# Reshaping a nanobody against a DUF86 protein from Inhella

The target was a DUF86 domain-containing protein from Inhella, possibly a single domain of a longer chain. Its site was a largely helical surface, where a hydrophobic patch lay among charged side chains and beside a loop.

Target sequence: MKGTPHSVDEVLRHMLEAADEIIAFVQGMDAKAFEADRKTRNAAVRSLEVIGEAARNLQRHHPEFVELHPNLPLRAAAGMRNALIHGYFEVDWPQVWTTVVRDIPALRRQVQALLVSRA

Starting nanobody sequence: QVQLQESGGGLVQPGGSLRLSCAASGRTFSDYAMGWFRQAPGKGREFVASISVISDSTDYTDSVKGRFTISRDNAKNTMYLQMNNLKPEDTATYYCARGIPFMISRRPSGYDHWGQGTQVTVSS

Here is the predicted structure of the unmutated complex.
Amino acid sequence: MKGTPHSVDEVLRHMLEAADEIIAFVQGMDAKAFEADRKTRNAAVRSLEVIGEAARNLQRHHPEFVELHPNLPLRAAAGMRNALIHGYFEVDWPQVWTTVVRDIPALRRQVQALLVSRA
Amino acid sequence: QVQLQESGGGLVQPGGSLRLSCAASGRTFSDYAMGWFRQAPGKGREFVASISVISDSTDYTDSVKGRFTISRDNAKNTMYLQMNNLKPEDTATYYCARGIPFMISRRPSGYDHWGQGTQVTVSS
């Protein structure tokens, strides 16, 4: 038997940390700078994959939590990870930039609110 | 197999309003970012607006900010574009598009399914 899965709060904190990392990575950049910065853009993609893996973990191990929070886009985030990992062609860096500056702050706000409400 | 069908286009005077709808088939509409693009004759396809799975996460091209509002109703598998204060330069064929899961994009390459388009004509 495998060990006990991480708790909902542990997984949500991991997701929040990855979102915070992305925001910090790109602070002070514009789209052109991000696309040219190979180290930063690859780090951002890795953190997006961490977010998607955390979302998949919640779906696998905490189905009751998932059912109670249909507005948290967990299936979409897991799908994002799959698209990033299994992309046949080069990563669309302008799309990653838009995700990082618009979608990730919105997701972070939802996750932070959930952690606060569960405290 | 997803299919997208636009409706609500037409002829309208400058300053007028139209509401476009995009009906999507399939069970997983809520997992995907959605977008509106437009194409005027002799021009390339231009980004208009996109909306993520988080409905307050939206993006607009500068020329439509404050005039157009993108929205979605996941229960009806439908995306909308409310277009107010229409101008002649808004004349184009408008296309709805479905993106990859979660991620919005300003680029056509970020979208893997497209509708057939609906015509919007703004003229006196």

Residues are numbered sequentially along each chain, not by an antibody scheme. All structures and effects on binding were computed by a structure prediction model, and none was measured. Each design was built on and compared with the reference, the best design up to that point, beginning with the starting nanobody.

## The hydrophobic patch

The first design carried I54D in CDR2, where the isoleucine packed against target P73, A106 and L107. The predicted effect on binding was a large reduction. The model could not place the variant with confidence. A carboxylate is costly to bury, and probably suited these nonpolar neighbors poorly.

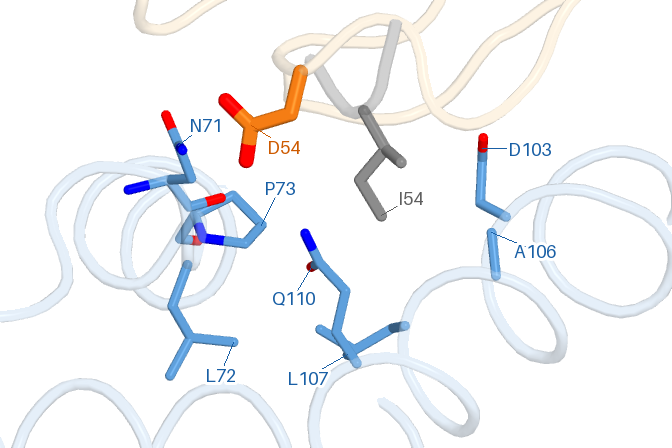
I54D laid onto the earlier design's pose near target P73, A106 and L107, with the old side chain gray, the new one orange and target residues blue. The close-ups each come from a single predicted structure, whose polar contacts are dashed; only those that persist from model to model count as bonds in the text.

P101F replaced a CDR3 proline that rested on target A76 and G79. Under this swap, predicted affinity fell sharply, and no reliable pose emerged. Such small target residues let a partner come close to the helix, perhaps too close to leave room for a phenyl ring.

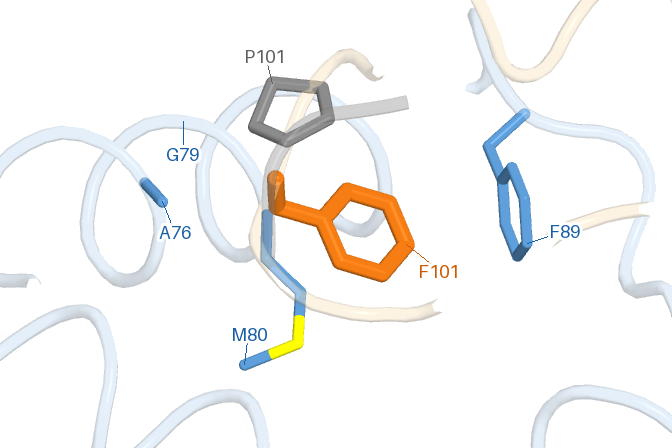
P101F beside target A76, G79, M80 and F89.

The next design combined D56E in CDR2 with P101A and S105G in CDR3. D56 had formed a salt bridge with target R109, P101 had lain on target A76 and G79, and S105 had packed against target Q95. Predicted affinity after these swaps was reduced. E56 held no steady contact, A101 packed on target M80, and G105 only grazed Q95. The lost salt bridge or a more flexible CDR3 could have been responsible, but the swaps were not tested separately.

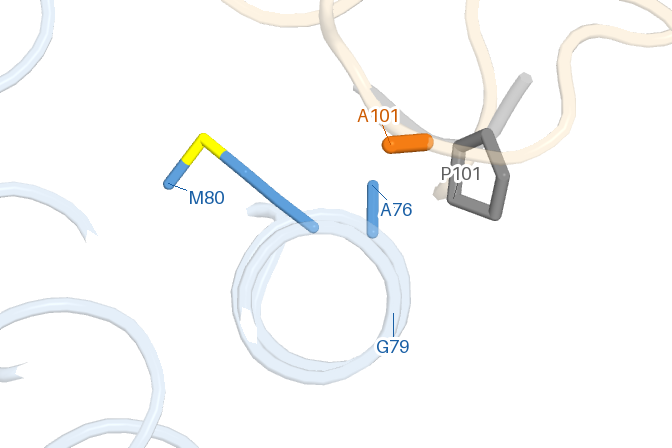
P101A beside target A76, G79 and M80.

## The charged rim

D59E lengthened a CDR2 acid that formed a salt bridge with target R102. Scored against the reference, its predicted binding was about equivalent, and the swap was not kept. E59 packed on target T98 instead, while binder T58 gained a backbone hydrogen bond to R102. The new contacts may have offset the lost bridge.

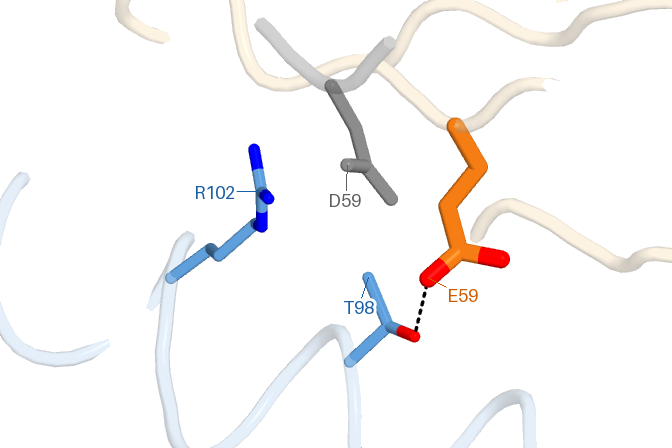
D59E beside target T98 and R102.

D31N in CDR1, S52E in CDR2 and R107H in CDR3 came together. D31 had packed and formed a salt bridge with target R75, and S52 had brushed target D103. R107 had paired with target D92 and packed on target P94. The computed effect on binding was a large reduction, with no trustworthy pose. Removing charges from both bridges and adding an acid near D103 were each plausible causes.

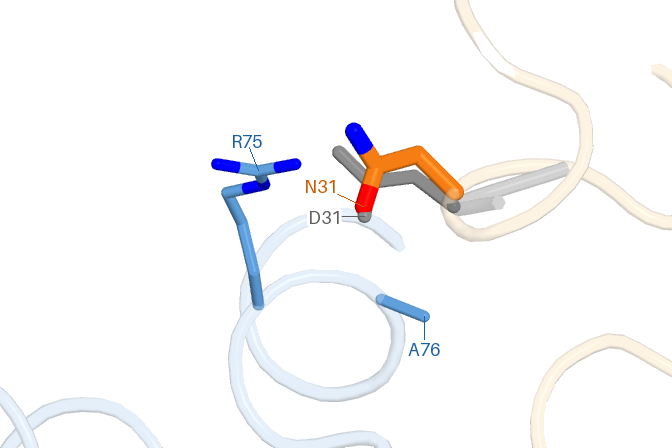
D31N laid onto the earlier design's pose, near target R75 and A76.

## Along CDR3

F102Y added a hydroxyl to a CDR3 ring that nestled among target P73, A76, A77, M80, D103 and L107. Predicted affinity dropped steeply, and the model settled on no confident arrangement. The mostly nonpolar pocket may have offered the hydroxyl neither room nor a partner.

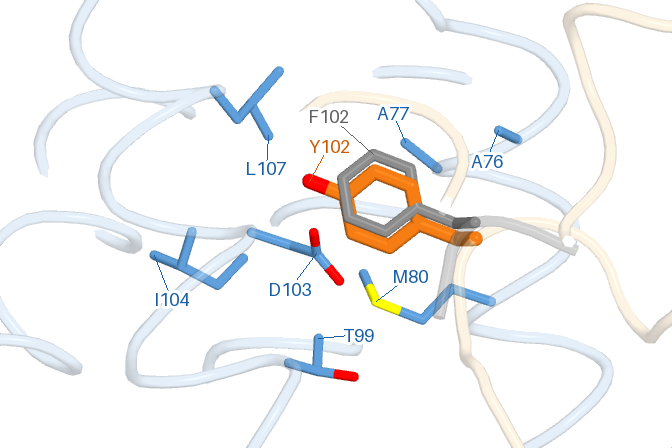
F102Y among target A76, A77, M80, T99, D103 and L107.

F102Y was then joined by S30K in CDR1 and S109T in CDR3. F102 had filled that same pocket, while S30 and S109 had made only glancing contact with target R75 and D92, respectively. Affinity after these swaps was predicted to be lower. The pose was again uncertain. Tyrosine was the likeliest cause, given its result alone, though a lysine near R75 could also have been unfavorable.

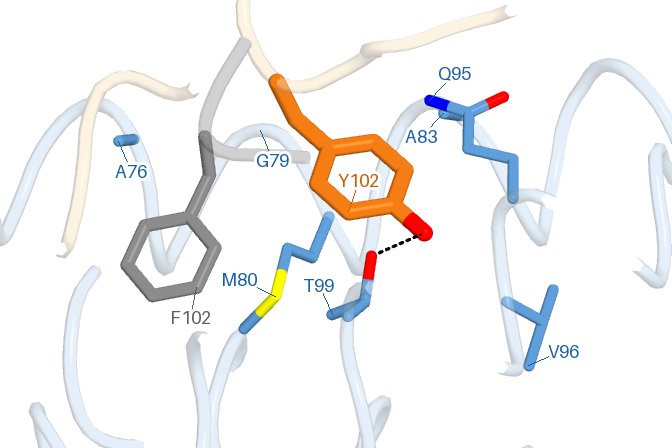
F102Y with target A76, G79, M80, A83, Q95 and T99.

G110N gave a side chain to a CDR3 position that had scarcely reached target Q95. Its modelled binding was judged far better, and it became the reference. N110 packed on target F89 and hydrogen-bonded to the backbone of target E90. Binder I100 also gained packing on F89. At target Q95, binder D59 gained a hydrogen bond and binder I104 gained packing, while binder M103 lost its packing. The amide seemed to anchor CDR3 to the target loop, where an exposed backbone offered it a polar partner.

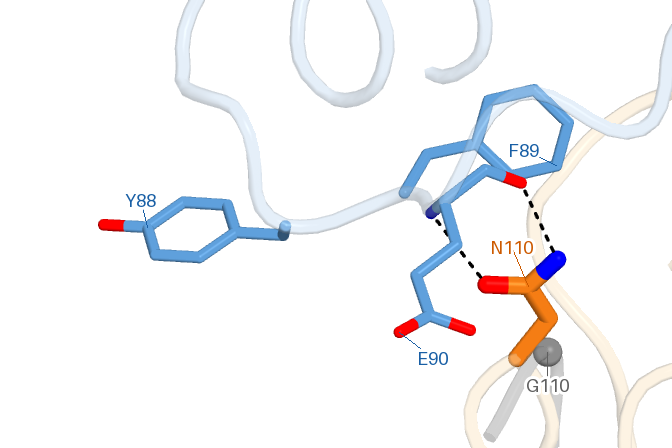
G110N beside target Y88, F89 and E90, with the old binder laid onto the new pose.

## Where CDR2 and CDR3 meet the helices

The next design added I54L, F102P and P108E to the G110N reference. There, I54 packed on target P73, D103, A106, L107 and Q110, and F102 on target A76, A77, M80, T99 and D103. P108, in CDR3, had no steady contact. The predicted effect on binding was a large reduction.

L54 lay on target A76, A77 and D103, P102 lay on target A76, G79 and M80, and E108 stayed unengaged. Binder D31 and P101 lost their packing on A76, and binder D59 lost its bond to target Q95. Gains included binder V53 on A76 and polar contacts from binder R107 and N110 to target D92. Leucine appeared to move into space vacated by the ring, but no single swap could be blamed.

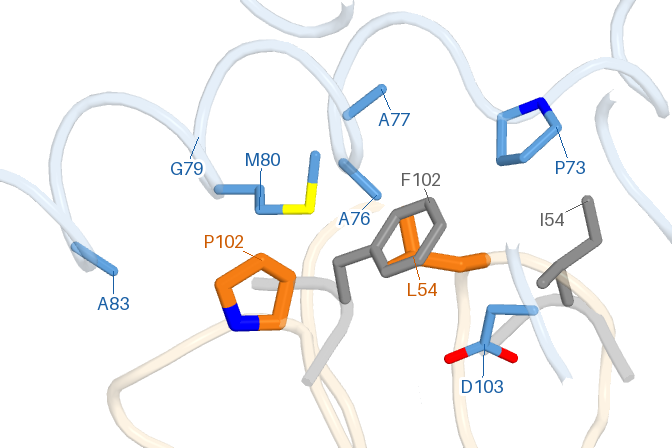
I54L and F102P near target P73, A76, A77, G79, M80 and D103.

I54L and F102P were next combined with D56G. I54 and F102 had shared the hydrophobic patch, while D56 had no lasting target contact in this reference. Under these swaps, expected affinity went down sharply. L54 packed on target A76 and D103, P102 on target A76 and M80, and G56 made no steady contact. Binder D31 and P101 again left A76, and binder I100 left target F89. The smaller residues may have filled the patch poorly in this setting.

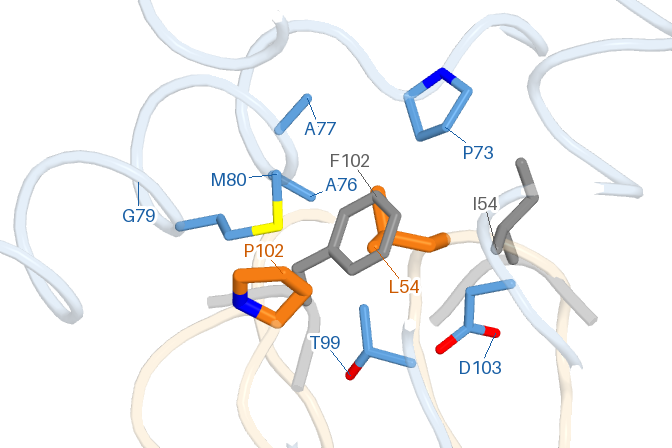
I54L and F102P near target P73, A76, M80, T99 and D103.

I54L was also tried alone, changing the branching of the side chain that spanned target P73, D103, A106, L107 and Q110. Predicted affinity after the swap was greatly reduced. L54 kept P73, A106 and L107 but lost D103 and Q110, and binder S57 stopped packing on target R102. With the neighboring binder residues unchanged, isoleucine's shape apparently fitted better.

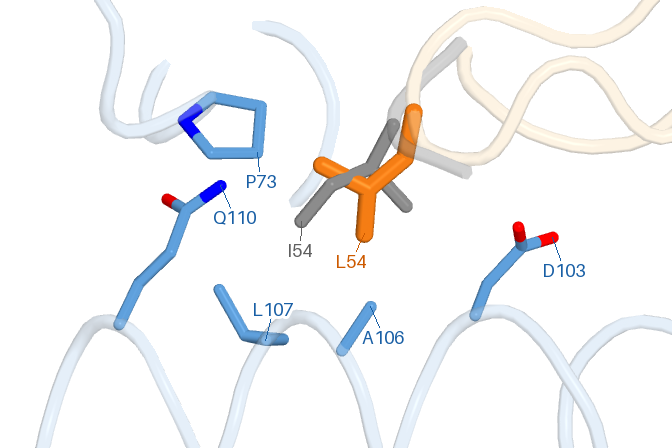
I54L beside target P73, D103, A106, L107 and Q110.

Another design carried S57F in CDR2 with F102I and S109R in CDR3. S57 had packed on target R102 and hydrogen-bonded to target D103, F102 had occupied the pocket by target M80, and S109 had hydrogen-bonded to target E90. Its computed binding was judged far worse, and no dependable pose was found. Bulky replacements for both hydrogen-bonding serines may have contributed, as may the reshaped pocket residue.

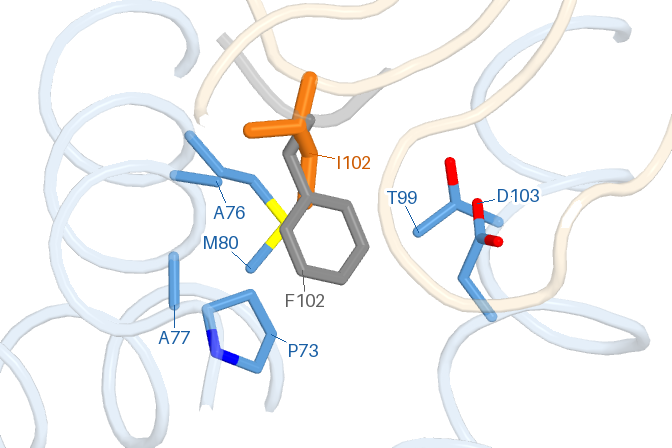
F102I among target P73, A76, A77, M80, T99 and D103.

V53A trimmed a CDR2 residue that only skimmed target P73 and A76. The predicted effect on binding was a reduction. A53 had no steady contact, binder I54 lost target A106, and binder F102 gained packing on target I104. Valine may have helped position its neighbors in this arrangement.

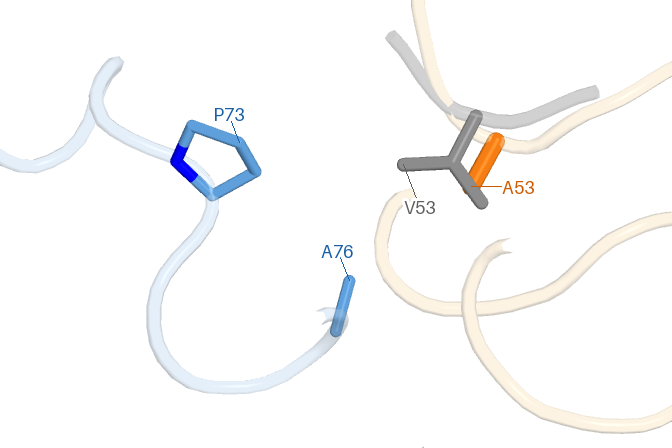
V53A beside target P73 and A76.

I100L, F102P and D112S all fell in CDR3. I100 had packed on target F89, F102 had sat in the helical pocket, and D112 had no steady contact. Predicted affinity went down substantially. L100 lost F89, S112 remained unengaged, and P102 lay on target A76, G79 and M80. Binder I54 gained A76 and lost target A106, while binder D31 and P101 lost A76. Giving up both the ring and the F89 contact could explain the drop, though neither was isolated.

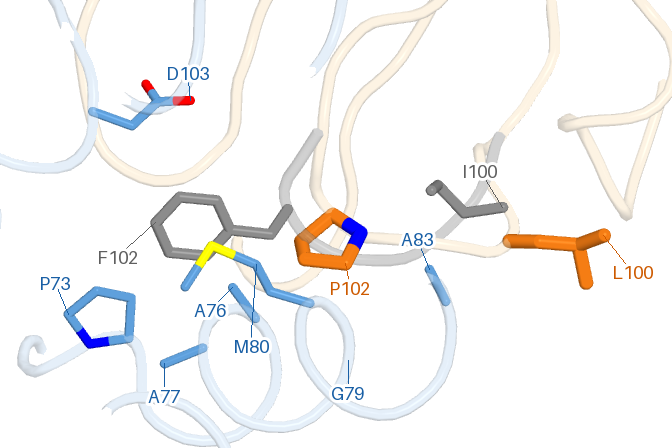
F102P and I100L, with target P73, A76, A77, G79, M80 and A83.

V53A, I54L and F102P were then combined. V53 had lightly touched target P73 and A76, I54 had reached from P73 to target Q110, and F102 had packed between target A76 and D103. Predicted affinity after these swaps was improved, and the design became the reference.

The pose shifted. A53 still only skimmed P73 and A76, L54 packed on target A76, A77 and D103, and P102 on target A76, G79 and M80. Binder M103 and I104 gained backbone hydrogen bonds to target Q95, and M103 packed against it again. Binder D59 lost its bond to Q95, and binder D31 and P101 lost A76.

V53A and I54L had each lowered predicted binding alone, as had the other combinations containing F102P. Alanine may have made room for leucine and proline to settle together, but the gain could be assigned only to the set.

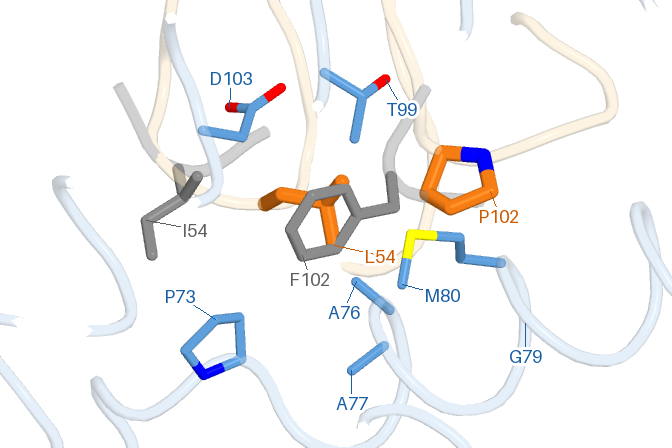
I54L and F102P near target P73, A76, A77, G79, M80, T99 and D103.

## What the predictions favored

The best design carried V53A, I54L, F102P and G110N. It had a confidently modelled interface and was predicted to bind far better than the starting nanobody.

Final nanobody sequence: QVQLQESGGGLVQPGGSLRLSCAASGRTFSDYAMGWFRQAPGKGREFVASISALSDSTDYTDSVKGRFTISRDNAKNTMYLQMNNLKPEDTATYYCARGIPPMISRRPSNYDHWGQGTQVTVSS

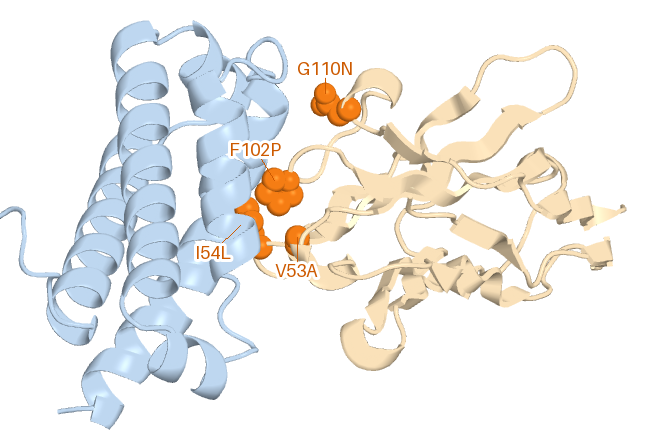
The final complex, with the target pale blue, the binder pale orange and side chains that differ from the start as orange spheres.

The predictions favored nonpolar side chains of matched shape over target A76, A77, G79 and M80. Binder V53, I54 and F102 formed one workable set, and A53, L54 and P102 formed a better one, whereas the partial exchanges tried did poorly. Nearby, binder M103 packed on target M80, Q95 and T99, and binder I104 on target T98.

At the target loop, they favored asparagine at binder 110, the one improvement traced to a single swap. It first engaged target F89 and E90, and in the final pose bonded to target D92, while binder I100 covered F89.

Around the rim, the final model paired binder acids D31 and D59 with target R75 and R102, and binder R107 with target D92. Small hydroxyl side chains at binder 52, 55 and 57 hydrogen-bonded to target D103.

The predictions argued against an acid at binder 54, a phenyl ring at 101 and a tyrosine at 102. They also cautioned against judging positions 53, 54 and 102 independently of one another.